A nanobody against a DUF1844 domain-containing protein

The target is a DUF1844 domain-containing protein from the PVC group of bacteria, and the sequence used may represent just one domain. Its binding site is mainly helical, mixing nonpolar and charged side chains.

Target sequence: MPEASFSFFVTTLAMQATIALGDVPEPQTNKSQENLPQAKFIVDTLGMLQEKTKGNLTQEEAALIEGVLYELRMSYVQKTGGKK

Starting nanobody (VHH): QVQLQESGGGLVQAGGSLRLSCTTSGLTSSIKYLSWFRQAPGEEREFVGAISRNSGITDYADSVKGRFTISRDNAKNTFYLQMNSLKTEDTAVYYCAAFERLSPTEPKYKHYWGQGTQVTVSS

Structure prediction before any mutation:
Amino acid sequence: MPEASFSFFVTTLAMQATIALGDVPEPQTNKSQENLPQAKFIVDTLGMLQEKTKGNLTQEEAALIEGVLYELRMSYVQKTGGKK
Amino acid sequence: QVQLQESGGGLVQAGGSLRLSCTTSGLTSSIKYLSWFRQAPGEEREFVGAISRNSGITDYADSVKGRFTISRDNAKNTFYLQMNSLKTEDTAVYYCAAFERLSPTEPKYKHYWGQGTQVTVSS
């Protein structure tokens, strides 16, 4: 069982967002399906976590959430045709 | 080695335009995003915008959306920040950055920074 950590929590949320974006199949159904409102909620949650933790992350943790947010936000923009 | 160098900064009047360039070298396929950040005196570094290397899709901070545009010229290994309708609050040192994914299976990242270029918007 993985340790409870900032990195594990962020990675778990990122996977849920990736599934909601339709970029990865849902594990139990093996179907890829978009739920853009859910994806946006998760991405916004990660953004809120980044802001609330500003100044309190290791360099590795900060780079992780920044990279995750870049990837998720870019996918979301692609799915919505440039609207945010 | 990944290297990034900004150019094109300077003094511009409010309402004016300026284009920054970031010349890159040593980018590997594991570097997924190219981006711009800025830092005003006494403030933390702020995200401005990014472009995906694979798709070319861009994203911007709300404070610059509609005024700033990121583009690229792959033949010149350069990406740009076109800044229009500049405001005094846009005054900052602007940095280009590259974000690398270090592992296909683990969420490990590294970012590389340029040296920065000063943009000053006067009233």

Residues are numbered sequentially along each chain, without an antibody numbering scheme. All structures here are modeled, so every binding effect is a prediction, not a measurement.

Initially, the nanobody's Tyr33, Phe37, Phe47, Ala50 and Phe99 gather around target Tyr70, while its CDR3 loop also reaches target Leu64, Gly67 and Glu71. Each step mutates the current lead, at first this starting design, and is judged against it.

Our model suggests that Pro107Leu with Tyr109Val, both in CDR3, hinders recognition of the target. The proline rests against target Thr11 and Leu64, and the tyrosine covers target Leu64, Gly67, Val68 and Glu71. The variant has no reliable pose. Valine may be too short to replace the ring, though either mutation could be responsible.

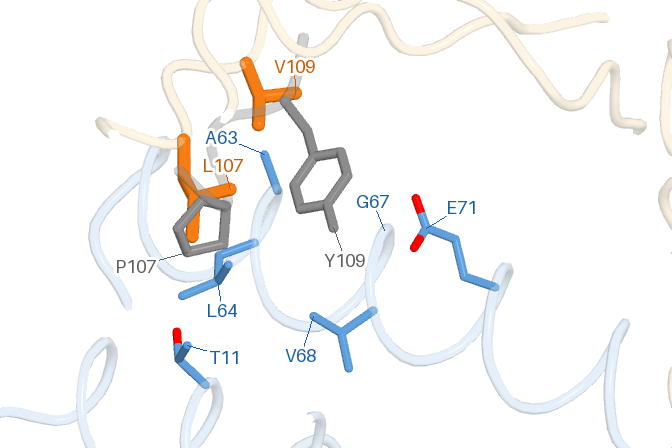
Pro107Leu and Tyr109Val overlaid on the earlier pose near target Thr11, Leu64 and Gly67, with old side chains gray, new ones orange and target residues blue. The close-ups each come from a single predicted structure, whose polar contacts are dashed; the text goes by what most predictions agree on, which may be fewer bonds.

Versus the current lead, the variant with Ile57Leu in CDR2 and Lys108Tyr in CDR3 is probably the weaker binder. Ile57 lies against target Val77 and Gln78, whereas Lys108 has no steady partner. Leucine branches differently and might fit less well, but the new pose is too uncertain to tell.

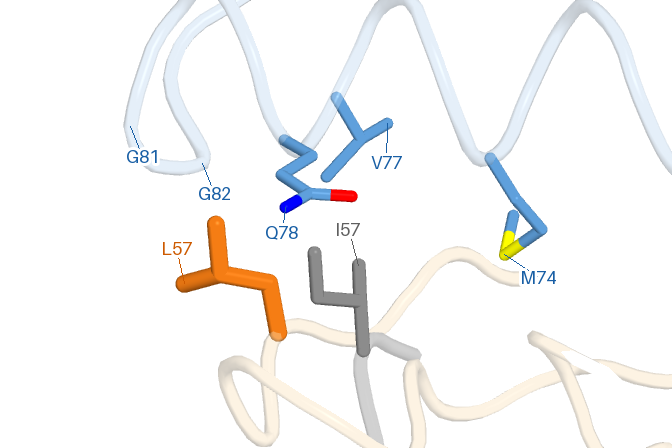
Ile57Leu near target Met74, Val77 and Gln78.

With Phe99Leu and His111Lys in place in CDR3, predicted binding rises. Leucine keeps the contact with target Tyr70 and adds target Glu66. Lysine lies along Glu66 and forms a salt bridge, where histidine only grazed it. These gains apparently outweigh losses elsewhere: Phe37 leaves target Tyr70, Asp59 leaves target Val77, and Glu44 loses its salt bridge to target Lys54. Both mutations enter the current lead.

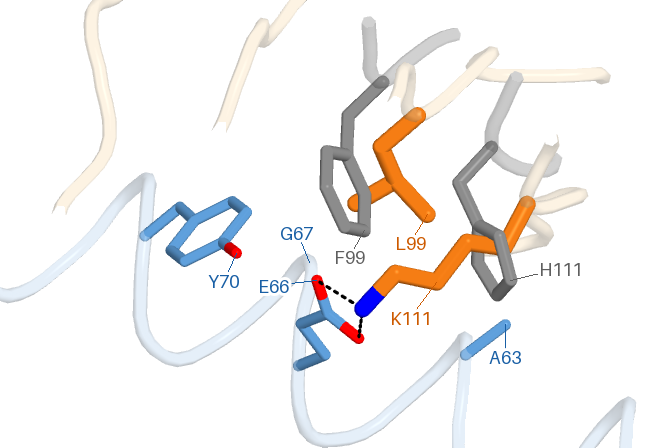
Phe99Leu and His111Lys beside target Glu66 and Tyr70.

For Asp59Pro in CDR2, the binding outlook is likely very negative. The aspartate only brushes target Arg73 and Met74, yet the variant cannot be placed confidently. Proline lacks a backbone amide hydrogen and may distort the strand here.

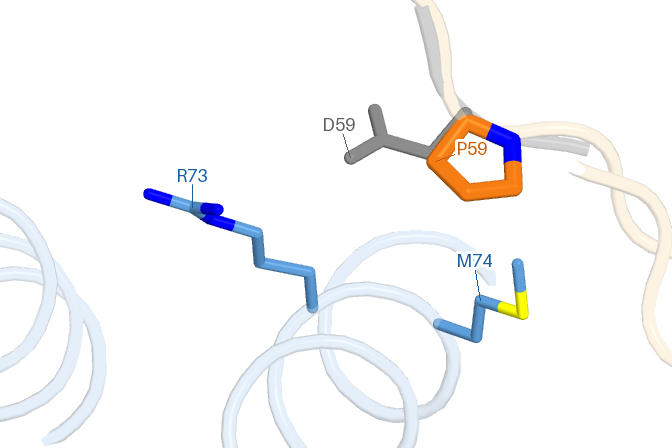
Asp59Pro overlaid on the earlier pose near target Arg73 and Met74.

The model suggests that Tyr33Ile in CDR1, together with Leu99Arg, severely hinders recognition. Tyr33 spans target Tyr70, Glu71 and Met74, and Leu99 touches target Glu66 and Tyr70. No dependable pose remains. Removing a ring and introducing a charge could each upset the packing around target Tyr70.

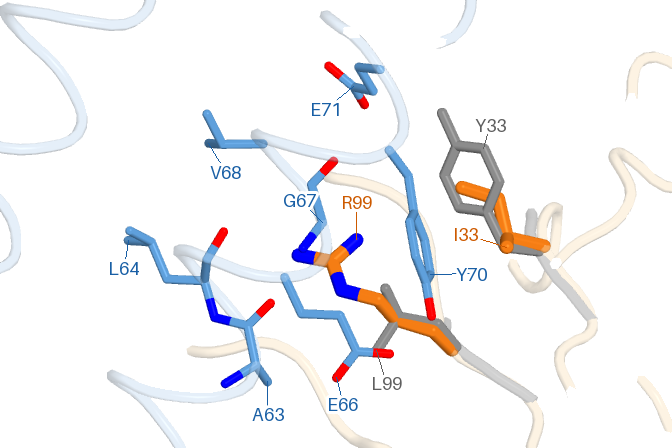
Tyr33Ile and Leu99Arg overlaid on the earlier pose near target Glu66, Tyr70 and Glu71.

Against the current lead, Lys111Ile is probably a much weaker binder. Isoleucine cannot reproduce the salt bridge to target Glu66, and the pose becomes uncertain. This single change suggests that the lysine contributed to the earlier paired gain.

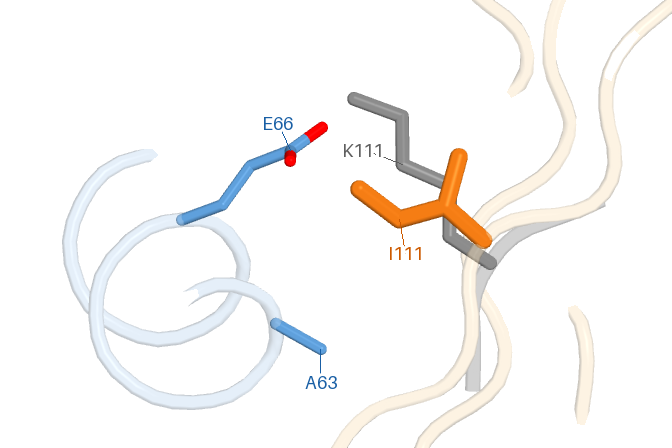
Lys111Ile overlaid on the earlier pose near target Ala63 and Glu66.

With Tyr109Ala in place, predicted binding falls sharply. In the lead, the tyrosine covers target Ala63, Leu64 and Gly67 and hydrogen-bonds to target Glu71. The variant finds no convincing pose. Glycine leaves a flat patch on a helix, which a ring can cover and a methyl group presumably cannot.

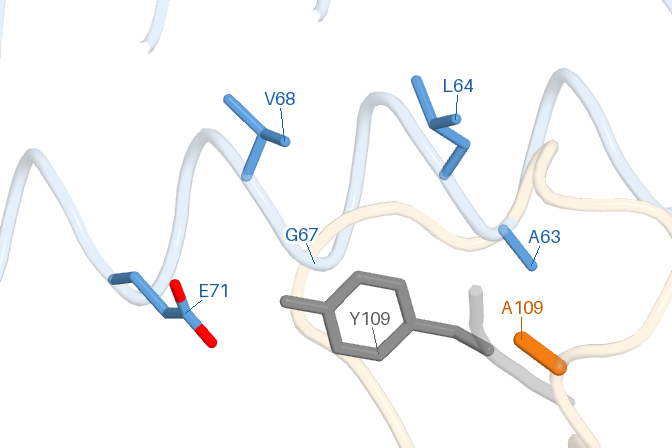
Tyr109Ala overlaid on the earlier pose near target Ala63, Leu64, Gly67 and Glu71.

For Lys108Arg, the binding outlook is likely strongly negative. The lysine makes no lasting target contact and arginine preserves its charge, yet the model no longer places the nanobody reliably. The contacts do not explain this.

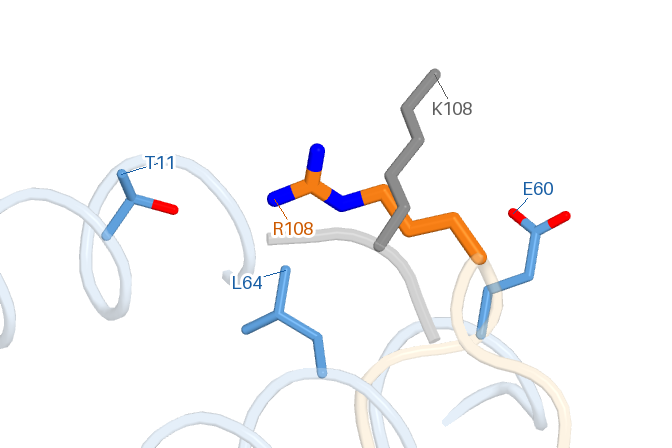
Lys108Arg overlaid on the earlier pose near target Thr11, Glu60 and Leu64.

Our model suggests that Tyr33Val greatly hinders recognition. Valine is nonpolar but probably too small to span target Tyr70, Glu71 and Met74 as the tyrosine does, and no trustworthy pose emerges. Here the loss traces to position 33 alone.

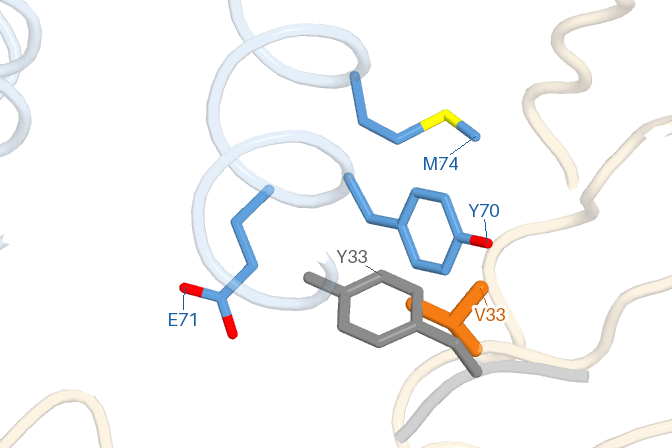
Tyr33Val beside target Tyr70, Glu71 and Met74.

Versus the current lead, Tyr33Ser combined with Ser52Pro in CDR2 is probably the weaker binder. The same ring is removed, while proline replaces a serine that just grazes target Met74. The pose is again uncertain, consistent with a need for the ring, although the proline's share is unknown.

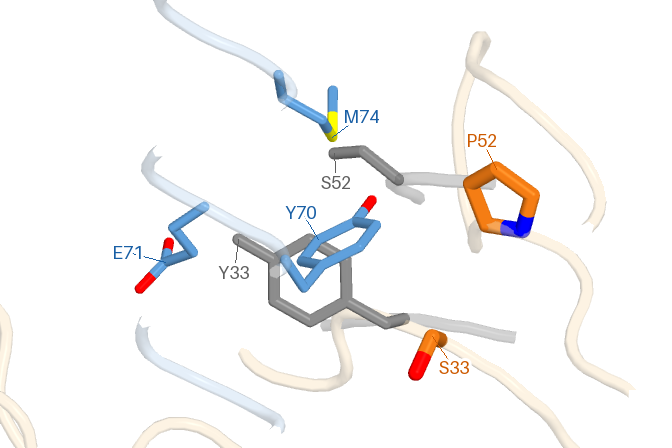
Tyr33Ser and Ser52Pro near target Tyr70, Glu71 and Met74.

With Arg101Lys and Tyr109Phe in place in CDR3, predicted binding rises. Lysine retains arginine's salt bridge to target Glu71. Phenylalanine still covers target Ala63, Leu64 and Gly67, but gives up the hydrogen bond to Glu71. That bond thus appears dispensable, though the contacts do not reveal which mutation brings the gain. Both are carried forward.

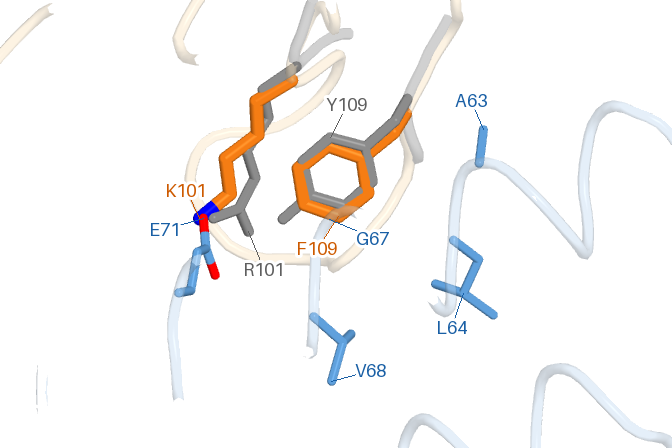
Arg101Lys and Tyr109Phe near target Leu64, Gly67 and Glu71.

For Leu99Met with Phe109Tyr, the binding outlook is likely very negative. In the lead, Leu99 touches target Ala63, Glu66 and Tyr70, and Phe109 covers the adjoining patch. The variant has no credible pose. Earlier leads accommodated Tyr109, so suspicion falls on the flexible methionine, but neither change is isolated.

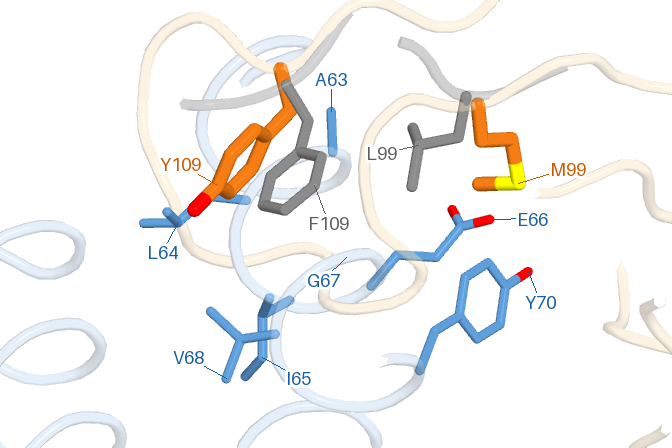
Leu99Met and Phe109Tyr overlaid on the earlier pose near target Ala63, Gly67 and Tyr70.

The model suggests that Phe109Gln severely hinders recognition. A flexible polar side chain replaces the ring over target Ala63, Leu64 and Gly67, and the placement becomes unreliable. Together with the alanine result, this points to a need for a broad nonpolar face.

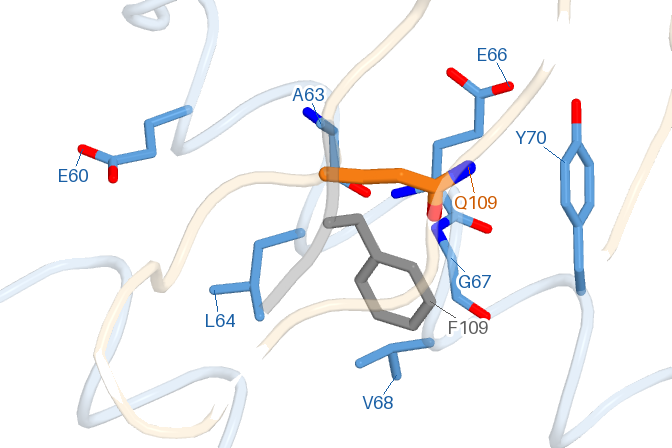
Phe109Gln overlaid on the earlier pose near target Ala63, Leu64 and Gly67.

Against the current lead, the Glu106Pro variant is probably the stronger binder. Neither residue at this CDR3 position contacts the target steadily, so the effect is presumably indirect. Proline may stiffen the loop ahead of Pro107 and Phe109, or removing a negative charge may help near an acidic helix. The mutation joins the lead.

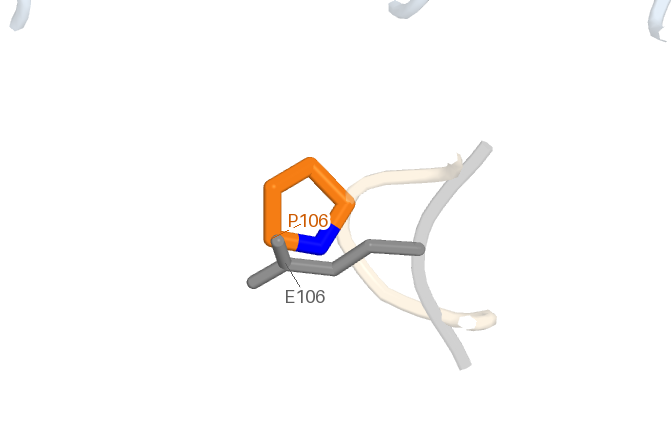
Glu106Pro, with no target residue close enough to be drawn.

With Lys108Glu in place, predicted binding falls steeply. Neither side chain has a steady target partner. Charge reversal might be unfavorable, but arginine also fared badly, so charge alone cannot explain this position.

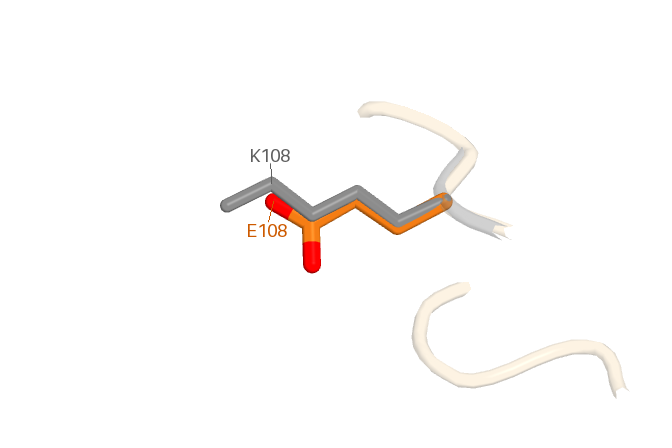
Lys108Glu, with no target residue near enough to appear.

For Ser35Met in CDR1, the binding outlook is likely strongly negative. Methionine presses against target Tyr70, which serine scarcely reached, but Tyr33 and Ala50 lose their hold on that ring. Ile57 shifts from target Met74 to Val77, while Asp59 gains target Met74 and Phe109 gains target Val68. The added bulk seems to displace better packing than it supplies.

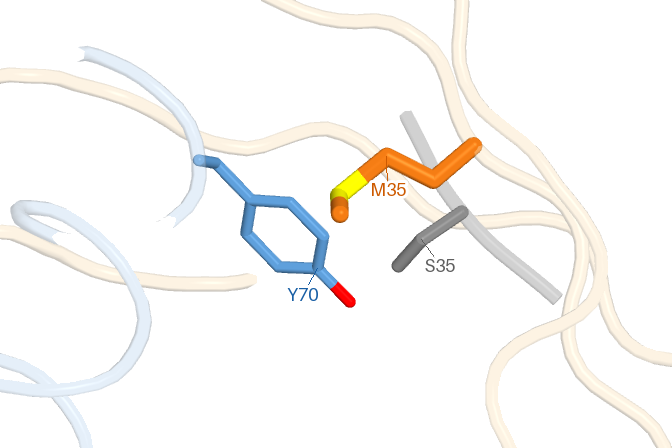
Ser35Met beside target Tyr70.

Our model suggests that Ala50Gln with Ile57Val, both in CDR2, greatly hinders recognition. Glutamine still touches target Tyr70, but valine loses isoleucine's contacts with target Met74 and Gln78. Tyr33 also leaves Met74, although Phe109 gains target Glu71. Crowding at position 50, shorter reach at 57, or both may loosen this end of the interface.

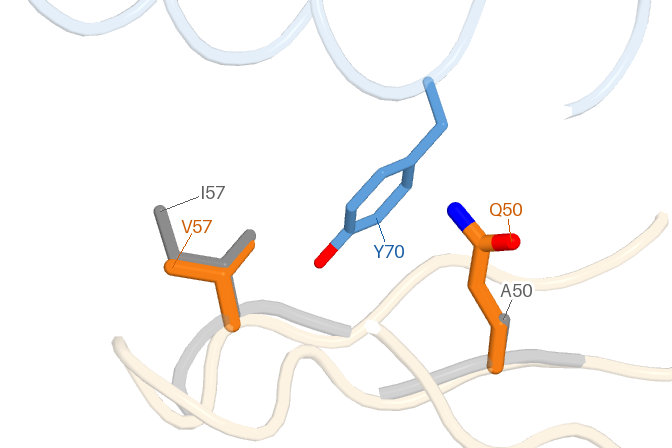
Ala50Gln and Ile57Val near target Tyr70, with the old binder overlaid on the new pose.

Versus the current lead, Ile57Thr with Pro107Gln is probably about as good a binder. Threonine keeps target Met74 and hydrogen-bonds to target Gln78. Glutamine trades proline's packing on target Thr11 and Leu64 for a hydrogen bond to target Glu71. The polar contacts may offset the lost packing, and the lead is unchanged.

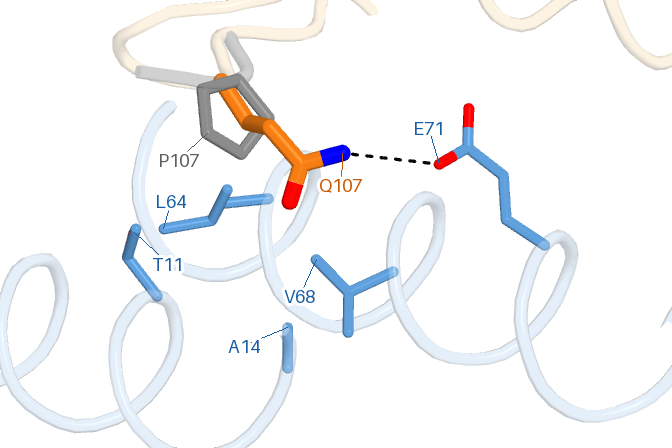
Pro107Gln near target Thr11, Leu64 and Glu71.

The best design overall carries Phe99Leu, Arg101Lys, Glu106Pro, Tyr109Phe and His111Lys, all in CDR3. It is predicted to bind far better than the starting nanobody, with a confidently modeled interface.

Final sequence: QVQLQESGGGLVQAGGSLRLSCTTSGLTSSIKYLSWFRQAPGEEREFVGAISRNSGITDYADSVKGRFTISRDNAKNTFYLQMNSLKTEDTAVYYCAALEKLSPTPPKFKKYWGQGTQVTVSS

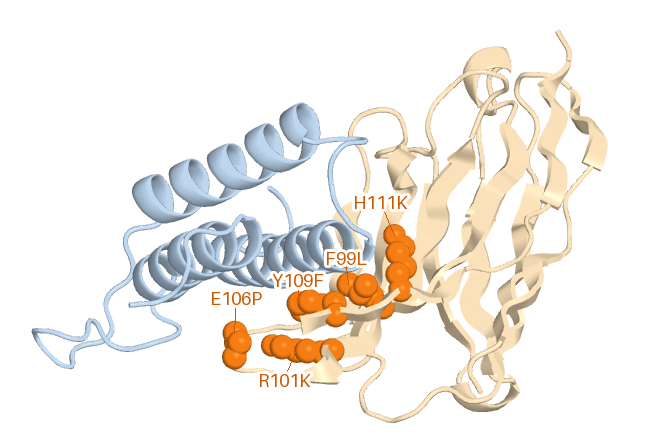
The final complex, with the target pale blue, the binder pale orange and side chains that differ from the start as orange spheres.

For this target, the predictions favor a binder that surrounds target Tyr70 with Tyr33, Phe47, Ala50 and Leu99, and lays an aromatic ring, such as Phe109, over target Ala63, Leu64 and Gly67. They favor positive side chains at binder positions 101 and 111, paired with target Glu71 and Glu66 respectively, and a proline at 106. At the edges, Ile57 meets target Met74 and Gln78, and Pro107 meets target Thr11 and Leu64, though a pair of hydrogen-bonding replacements is tolerated there.

The predictions disfavor losing the ring at binder position 33 or 109, removing the charge at 111, placing proline at 59, and adding bulk near target Tyr70 at 35 and possibly 50. They also favor keeping the binder's Lys108, for reasons the contacts do not reveal.